# Tuning an antibody Fv against a DJ-1/PfpI domain protein

The target was a DJ-1/PfpI domain-containing protein from an Alphaproteobacteria bacterium.

Target sequence: MLVLPGGVKALEKLRQEKHVPAFIARWNERRKPIASTCHGAQLLISAKVAKGRKLSAYYSIEDDVNNAGAQYVNAPFVVDGNLVSSPHYQWMGEWMNAAIDLARKA

Starting Fv, numbered sequentially along each chain: VH: EVQLVESGGGLVQPGGSLRLSCAASGFTFDFAFFHWVRQAPGKGLEWIGEINLDGTYTNVHEKFKDRFTISVDKAKNSAYLQMNSLRAEDTAVYYCTRVDVHYDSYEKTVVWGQGTLVTVSS VL: DIQLTQSPSSLSASVGDRVTITCRASESVELFGVVLLQWYQQKPGKAPKLLIYAGSKLQSGVPSRFSGSGSGTDFTLTISSLQPEDFATYYCQQNFRGYTFGQGTKLEIK

Modelled complex:
Amino acid sequence: MLVLPGGVKALEKLRQEKHVPAFIARWNERRKPIASTCHGAQLLISAKVAKGRKLSAYYSIEDDVNNAGAQYVNAPFVVDGNLVSSPHYQWMGEWMNAAIDLARKA
Amino acid sequence: EVQLVESGGGLVQPGGSLRLSCAASGFTFDFAFFHWVRQAPGKGLEWIGEINLDGTYTNVHEKFKDRFTISVDKAKNSAYLQMNSLRAEDTAVYYCTRVDVHYDSYEKTVVWGQGTLVTVSS
Amino acid sequence: DIQLTQSPSSLSASVGDRVTITCRASESVELFGVVLLQWYQQKPGKAPKLLIYAGSKLQSGVPSRFSGSGSGTDFTLTISSLQPEDFATYYCQQNFRGYTFGQGTKLEIK
Repeated sequence: MLVLPGGVKALEKLRQEKHVPAFIARWNERRKPIASTCHGAQLLISAKVAKGRKLSAYYSIEDDVNNAGAQYVNAPFVVDGNLVSSPHYQWMGEWMNAAIDLARKA
Repeated sequence: EVQLVESGGGLVQPGGSLRLSCAASGFTFDFAFFHWVRQAPGKGLEWIGEINLDGTYTNVHEKFKDRFTISVDKAKNSAYLQMNSLRAEDTAVYYCTRVDVHYDSYEKTVVWGQGTLVTVSS
Repeated sequence: DIQLTQSPSSLSASVGDRVTITCRASESVELFGVVLLQWYQQKPGKAPKLLIYAGSKLQSGVPSRFSGSGSGTDFTLTISSLQPEDFATYYCQQNFRGYTFGQGTKLEIK
């Protein structure tokens, strides 16, 4: 299972590293489980794997998610195929339980 | 000046129905949840459920799912608790609450209404 | 549901006393250092007021004599020097999985 945590400074650096978005794209192409939270969705956008997906992310990037062709949802967690996403660490327990359930089915 | 105002409480017979309202004003955060919490006289706090501001996500505790429904009207910035098949044990003060996350300070604001009393008695 | 058990259920104390109230969860309410446990104060006829969030973080506007500590399943609310306005009922609350409250601890004047 691939975990994309928050942290704006780290994610700004990682999304510019060519191999990081490329790795995420290959991971998703194989339909392997992805758990993202907070700003972690920035990596999904840079990997071009957010389009057509239902997901959540940190509140400040709702427009980025929608403009990337996804549907933003404000919920404790959102499951869409191999992706489970959450907007904020206040939902850490709900998000991780959903992510473990998703990984068990993979 | 943020505020939550509950209304719709009152006296109702067992088996009856009641709809509670929670009107929000002064909030600027668009990613909050409304929660309903009740407190029976002399007892502790009991969580009922939550709903996001556009109604795309709702979660009601299993204890209440068959009798209670939570809804929202985004245009009125209001949440509702529909209670059916009421029993004496549902007698309580019903609170709505809302959590806003303040972006610049990362602190949370938790707001409670004043509560509305529901009495289920014959 | 994650059960929260507070101890004691009630206690009597004098102004100036140091008071501790404990909350034990039936399951961990912490993961990766993120603690999802709150403390509330409630006075008769009033709505609850948030004191502590994330186990130990003081809510804005709450006096510094209030503090929270603990991890995993065991948490403590401490009032370092009790004031007259602190006589109230205190609840712990978790939102790690679902939402539950402790049964409450009533703090009375001795």

All structures and binding effects described here were predicted by computer, and none was measured in a laboratory.

## 1. Light-chain Y99F

Light-chain Y99F, in CDR-L3, was predicted to be tolerated. The tyrosine had rested against target W91, whereas phenylalanine, which lacks the hydroxyl, made no consistent contact. That interaction seemed dispensable, but with nothing gained, the starting design remained the parent.

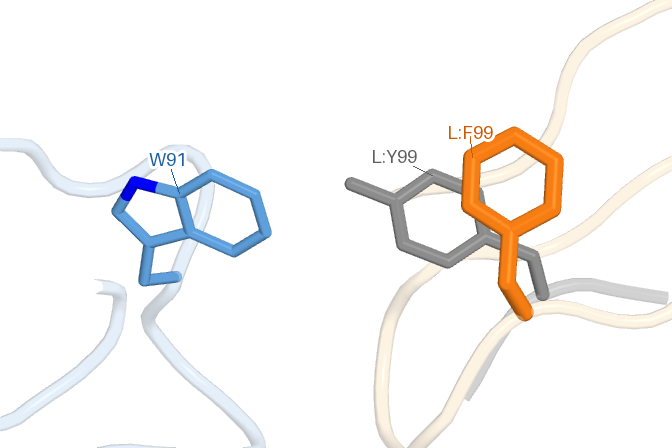
Light-chain Y99F near target W91, with the old side chain gray, the new one orange and the target residue blue. Each close-up shows one of several predicted models, with close polar atoms joined by dashes; the description keeps to bonds found in a majority of the models.

## 2. Heavy-chain F31A

Heavy-chain F31A, in CDR-H1, gave a poorer predicted binder. The ring had touched target Y59, E62, Y72 and N74; alanine kept only the Y59 contact and a hydrogen bond from its backbone to N74. Heavy-chain Y106 newly met target Y89, apparently without making up for the lost packing.

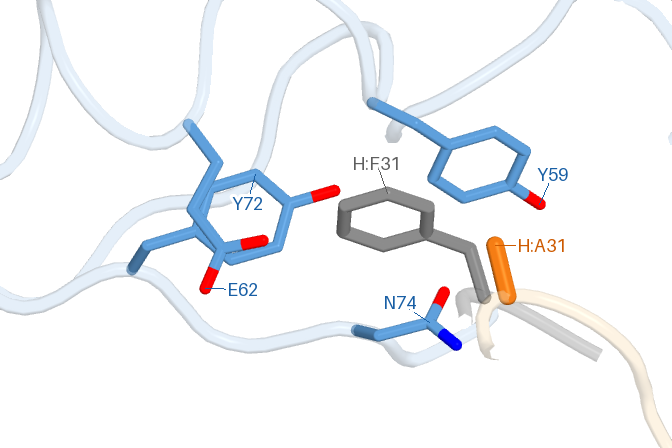
Heavy-chain F31A among target Y59, E62, Y72 and N74.

## 3. Heavy-chain N52D and light-chain G98N

Pairing heavy-chain N52D (CDR-H2) with light-chain G98N (CDR-L3) was predicted to be severely damaging. In the parent, heavy-chain N52 hydrogen-bonded to the backbone of target N74, and the light-chain G98 backbone bonded to target E94. Aspartate lacks asparagine's donor group, and replacing glycine can strain a loop. Either might have mattered, but the mutant could not be placed reliably on the target.

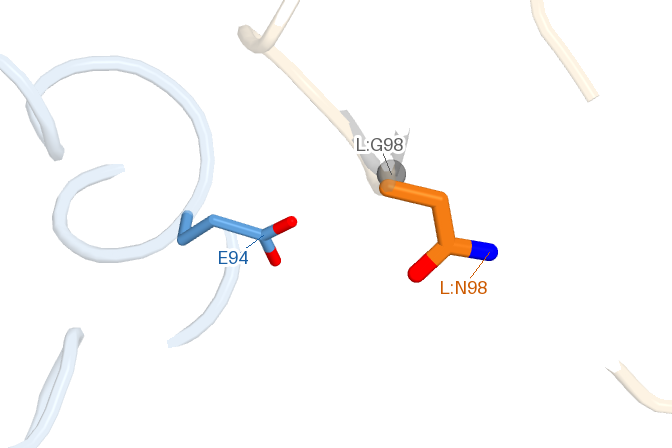
Light-chain G98N near target E94, with the mutant overlaid on the parent's pose.

## 4. Light-chain L36E and F96Y

Light-chain L36E (CDR-L1) and F96Y (CDR-L3) were together predicted to be tolerated, and the parent was kept. Position 36 exchanged contact with target Q90 for contact with W91 and a hydrogen bond to the G93 backbone, but brought negative charge close to target E94. The tyrosine still touched target G93. Light-chain positions 96 and 98 lost their backbone bonds to E94, and light-chain Y99 left W91, so gains and losses may have cancelled.

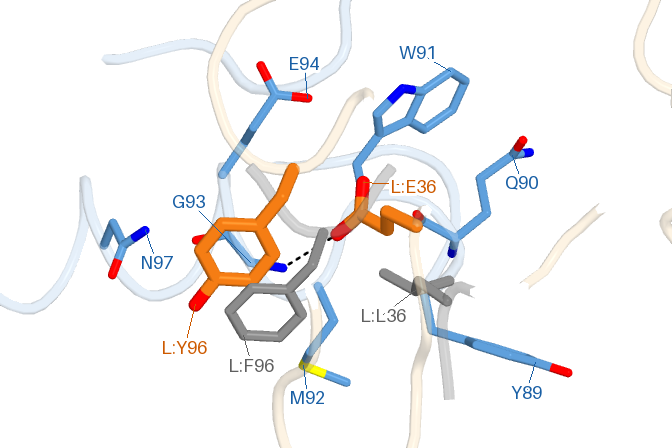
Light-chain L36E and F96Y beside target Q90, W91, G93 and E94.

## 5. Light-chain L31F

The CDR-L1 change light-chain L31F was predicted to be damaging. Both side chains lay against target M92 and M96, so the contacts did not explain the result. The larger, more rigid ring may simply have fitted less well.

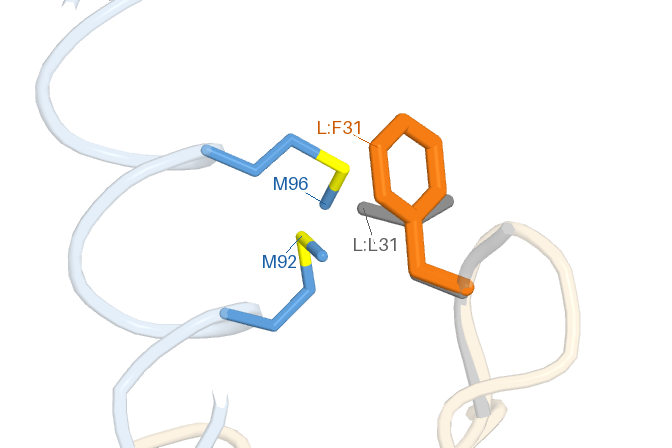
Light-chain L31F against target M92 and M96.

## 6. Light-chain R97L

Light-chain R97L, in CDR-L3, was predicted to be advantageous. Arginine had only grazed target E94 and N97, forming no salt bridge despite its charge. Leucine settled against both, suggesting that a compact nonpolar side chain used this spot better than a long, flexible one. This mutant became the parent.

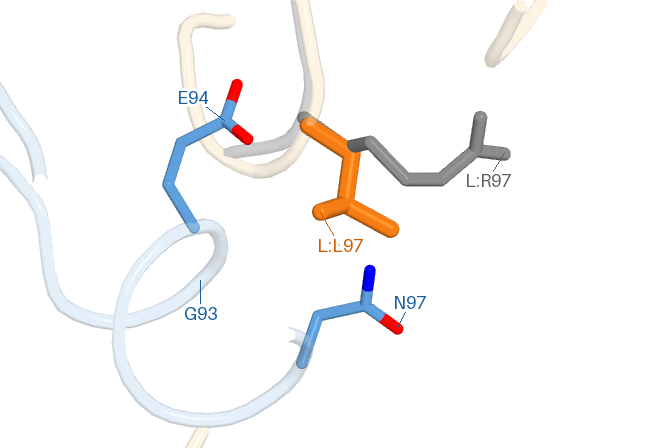
Light-chain R97L beside target G93, E94 and N97.

## 7. Heavy-chain F33I and light-chain L36V

The mutant combining heavy-chain F33I (CDR-H1) and light-chain L36V was a much poorer predicted binder. Phenylalanine had covered target N74, A75, P76 and W91, whereas isoleucine met P76, F77 and E94 in a different binding pose. Light-chain position 36 moved from target Q90 to M92 and G93. Shrinking both side chains may have removed support for the original orientation.

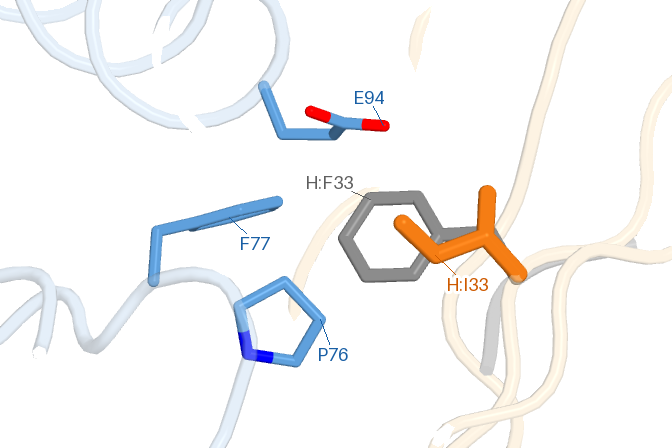
Heavy-chain F33I near target P76, F77 and E94, with the parent overlaid on the new pose.

## 8. Heavy-chain Y57R

In CDR-H2, heavy-chain Y57R was predicted to be strongly damaging. Tyrosine had lain against target A75 and P76, a small nonpolar patch well suited to an aromatic face. A flexible, charged arginine probably could not replace that packing, although no dependable bound structure emerged to show it.

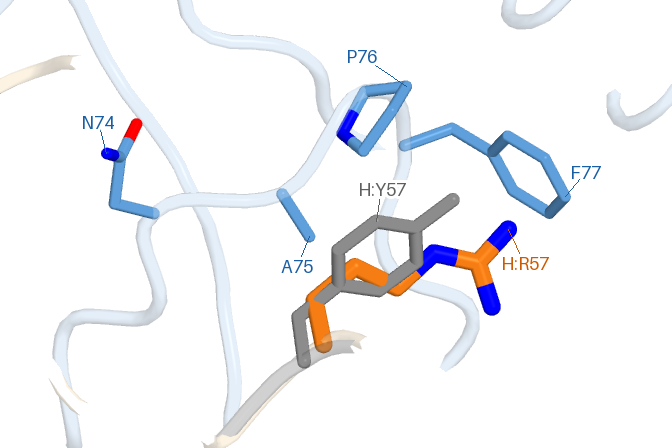
Heavy-chain Y57R near target A75 and P76, with the mutant overlaid on the parent's pose.

## 9. Heavy-chain Y106F

Heavy-chain Y106F, in CDR-H3, was predicted to be neutral and was not retained. Tyrosine had made no persistent contact, while phenylalanine reached target H88 and Y89. The contacts did not reveal why this extra packing brought no benefit.

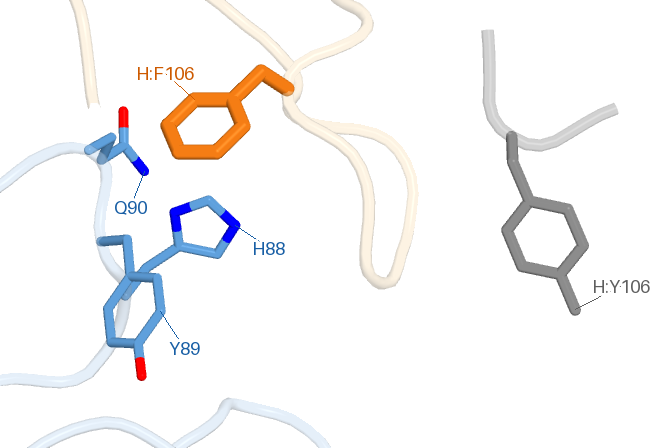
Heavy-chain Y106F near target H88, Y89 and Q90, with the parent overlaid on the new pose.

## 10. Heavy-chain F31W, F33L and Y57S

Together, heavy-chain F31W, F33L and Y57S produced a poorer predicted binder. The pose shifted, with tryptophan leaving target Y59, E62 and Y72 for a surface including H88 and W91. Leucine met target P76, F77 and W91, and serine hydrogen-bonded to the F77 backbone. Heavy-chain N52 lost its bond to target N74, and heavy-chain E50 approached the like-charged target E94. No single change could be blamed.

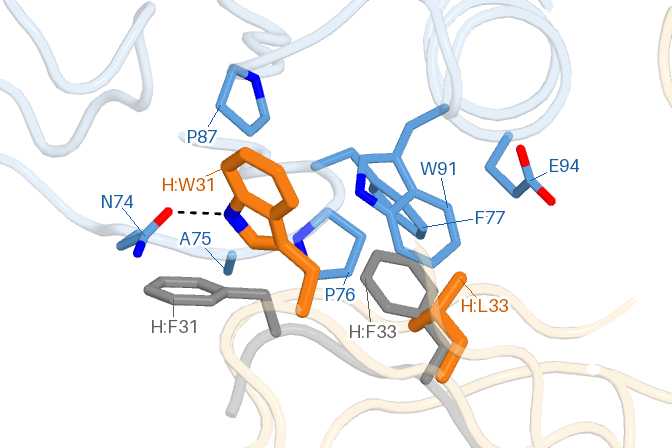
Heavy-chain F31W and F33L near target N74, P76, F77 and W91, with the parent overlaid on the new pose.

## 11. Heavy-chain F29T and Y57S

Heavy-chain F29T (CDR-H1) with Y57S was predicted to be highly damaging. Threonine lost the phenylalanine's contact with target Y59, and serine touched target A75 but no longer P76. Removing both rings probably cost more than a new contact between heavy-chain E50 and target W91 could repay.

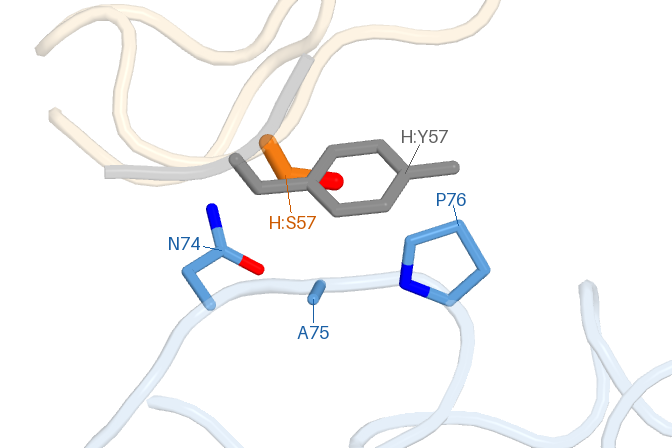
Heavy-chain Y57S beside target N74, A75 and P76.

## 12. Heavy-chain F31M

With heavy-chain F31M, the Fv was a poorer predicted binder. Methionine still reached target Y59, Y72 and N74, but the E62 contact and the backbone hydrogen bond to N74 disappeared. Hydrophobicity alone seemed insufficient at a site that suited a flat phenyl ring.

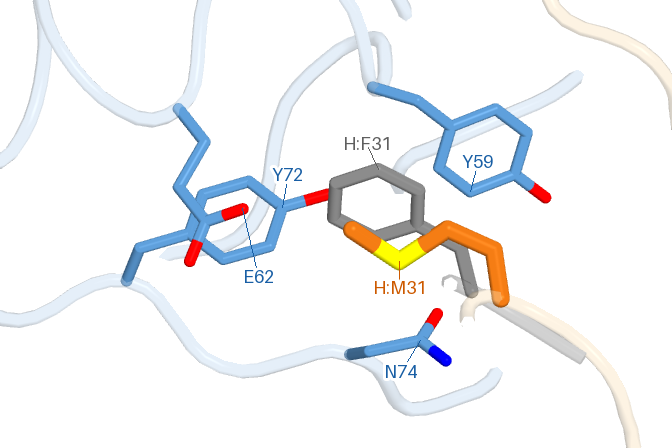
Heavy-chain F31M among target Y59, E62, Y72 and N74.

## 13. Light-chain L36Y

Light-chain L36Y was predicted to be damaging. Tyrosine preserved contact with target Q90 and added a hydrogen bond to the target Y89 backbone. However, heavy-chain F29 parted from target Y59, light-chain V34 parted from target M92, and heavy-chain F31 lost its bond to target N74. Accommodating the ring may have unsettled the wider interface.

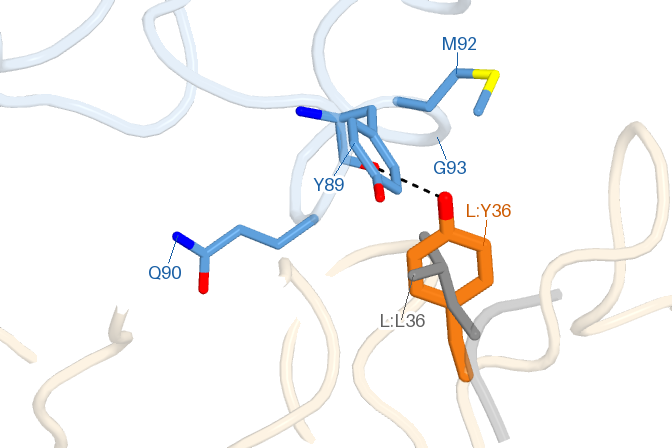
Light-chain L36Y beside target Y89, Q90, M92 and G93.

## 14. Light-chain L36K and G98R

Light-chain L36K and G98R together gave a better predicted binder. Where leucine had simply touched target Q90, lysine hydrogen-bonded to its backbone and formed a salt bridge with target E94. Arginine found no lasting partner, and the glycine's backbone bond to E94 was lost.

As the pose shifted, heavy-chain T56 reached target V73, while heavy-chain F33 left target W91 and heavy-chain F31 lost its bond to target N74. The lysine's charge pairing was a plausible source of the gain, but neither change was tested alone. Both were carried forward.

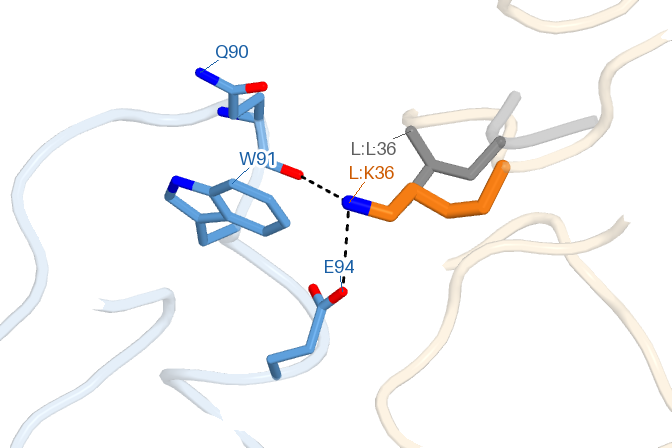
Light-chain L36K near target Q90, W91 and E94, with the parent overlaid on the new pose.

## 15. Heavy-chain Y103S and S105V with light-chain L31A

Heavy-chain Y103S and S105V (CDR-H3), combined with light-chain L31A, were predicted to be advantageous. Position 103 kept a faint contact with target Y58, and both heavy-chain positions stopped brushing target H88. Alanine only skimmed target G93, where leucine had packed, while light-chain F96 gained contact with G93. Trimming peripheral bulk may have eased the fit, though the contacts offered no clear explanation. This mutant became the parent.

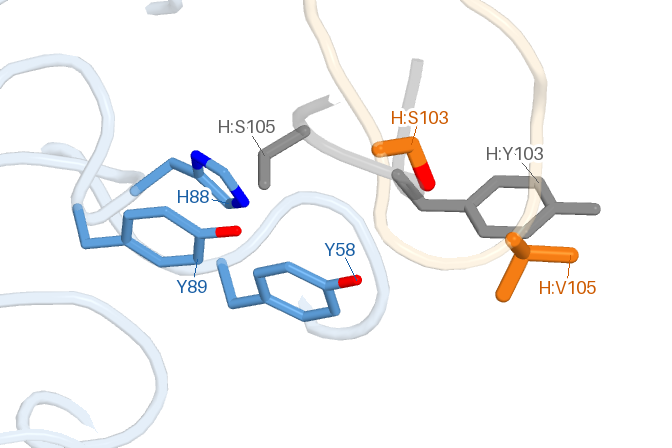
Heavy-chain Y103S and S105V near target Y58, H88 and Y89.

## 16. Heavy-chain F31R

Heavy-chain F31R yielded a far poorer predicted binder. Arginine kept contact with target Y59 and N74 and formed a salt bridge with E62, but no longer touched Y72. In the shifted pose, light-chain F32 left target G93 and M96, and light-chain K36 lost its salt bridge to target E94. The new charge pair apparently could not offset these losses.

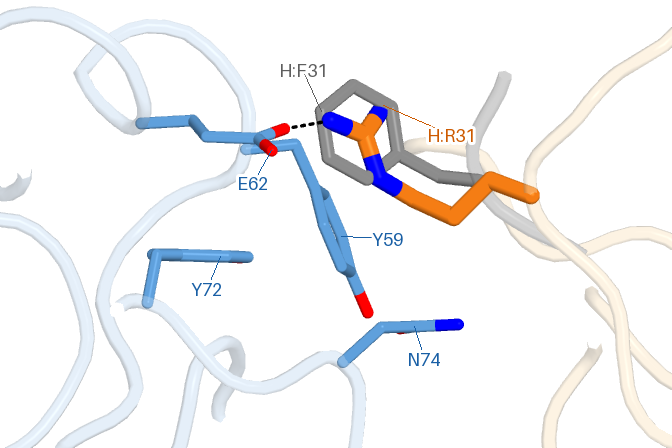
Heavy-chain F31R among target Y59, E62, Y72 and N74.

## 17. Heavy-chain F33N with light-chain F32I and F96I

Combining heavy-chain F33N with light-chain F32I (CDR-L1) and F96I was predicted to be severely damaging. In the parent, heavy-chain F33 covered target N74 to P76, light-chain F32 covered target M92, G93 and M96, and light-chain F96 met target G93 and E94. Losing these broad rings probably removed too much packing, but the mutant's placement was too uncertain to interpret.

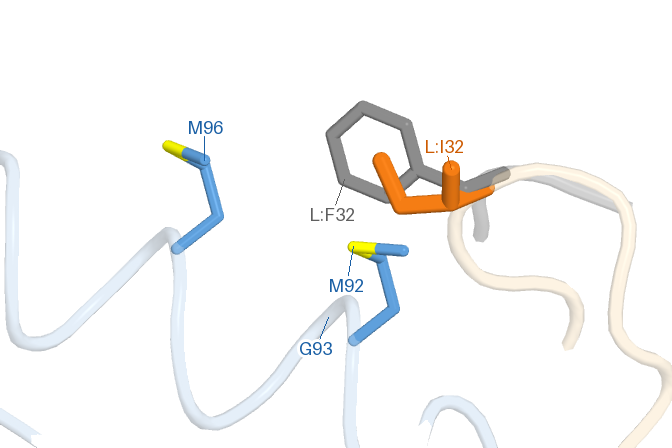
Light-chain F32I near target M92, G93 and M96, with the mutant overlaid on the parent's pose.

## 18. Heavy-chain V101M with light-chain K36L and L97Y

The mutant carrying heavy-chain V101M (CDR-H3) with light-chain K36L and L97Y was a much poorer predicted binder. The pose shifted, taking heavy-chain position 101 from target Y59 to H88, and light-chain position 97 from target E94 to N97. Leucine touched target Q90 but could supply neither the lysine's hydrogen bond nor its salt bridge. That loss may have contributed, although the changes were not separated.

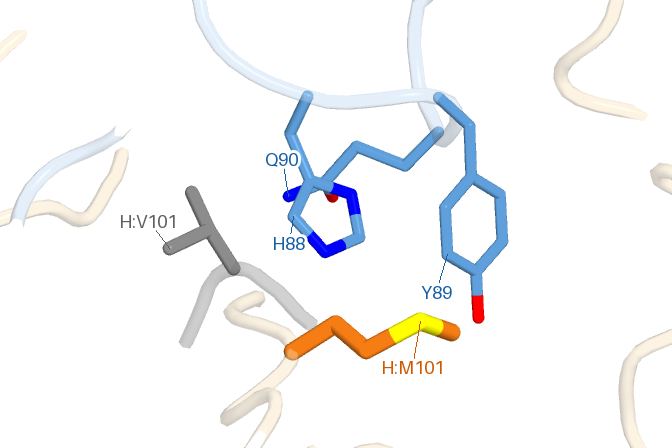
Heavy-chain V101M near target H88, Y89 and Q90, with the parent overlaid on the new pose.

## The final design

Mutant 15 was the best overall and a far better predicted binder than the starting Fv. It carried heavy-chain Y103S and S105V, and light-chain L31A, L36K, R97L and G98R.

Final sequence: VH: EVQLVESGGGLVQPGGSLRLSCAASGFTFDFAFFHWVRQAPGKGLEWIGEINLDGTYTNVHEKFKDRFTISVDKAKNSAYLQMNSLRAEDTAVYYCTRVDVHSDVYEKTVVWGQGTLVTVSS VL: DIQLTQSPSSLSASVGDRVTITCRASESVEAFGVVKLQWYQQKPGKAPKLLIYAGSKLQSGVPSRFSGSGSGTDFTLTISSLQPEDFATYYCQQNFLRYTFGQGTKLEIK

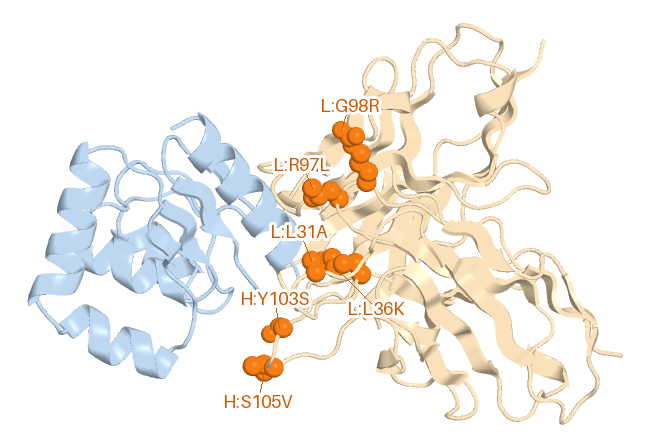
The final complex, with the target pale blue, the Fv pale orange and side chains that differ from the start shown as orange spheres.

## What the predictions favored

On the heavy chain, the predictions favored aromatic packing: F31 against target Y59, E62, Y72 and N74, with F33 and Y57 over the target loop around A75 and P76. In the confidently modelled final interface, heavy-chain T56 and V101 added compact contacts with target V73 and Y59. Hydrogen bonds linked heavy-chain N52 to the target N74 backbone, the heavy-chain H102 backbone to target Q90, and heavy-chain D104 to target Y58 and H88.

On the light chain, they favored nonpolar side chains at F32, F96 and L97 against the target helix bearing M92, G93, E94 and M96, with light-chain V34 on the adjoining loop. Light-chain K36 supplied a positive charge and hydrogen-bond donor for target E94 and Q90. Of the retained changes, only light-chain R97L showed its predicted benefit in isolation.

The predictions argued against replacing heavy-chain F31 or Y57, removing several interface rings at once, and placing bulky aromatics at light-chain positions 31 or 36. Every combination that altered heavy-chain F33 or N52 also fared poorly. A new hydrogen bond or salt bridge did not guarantee better predicted binding, and had to be weighed against the contacts lost across both chains.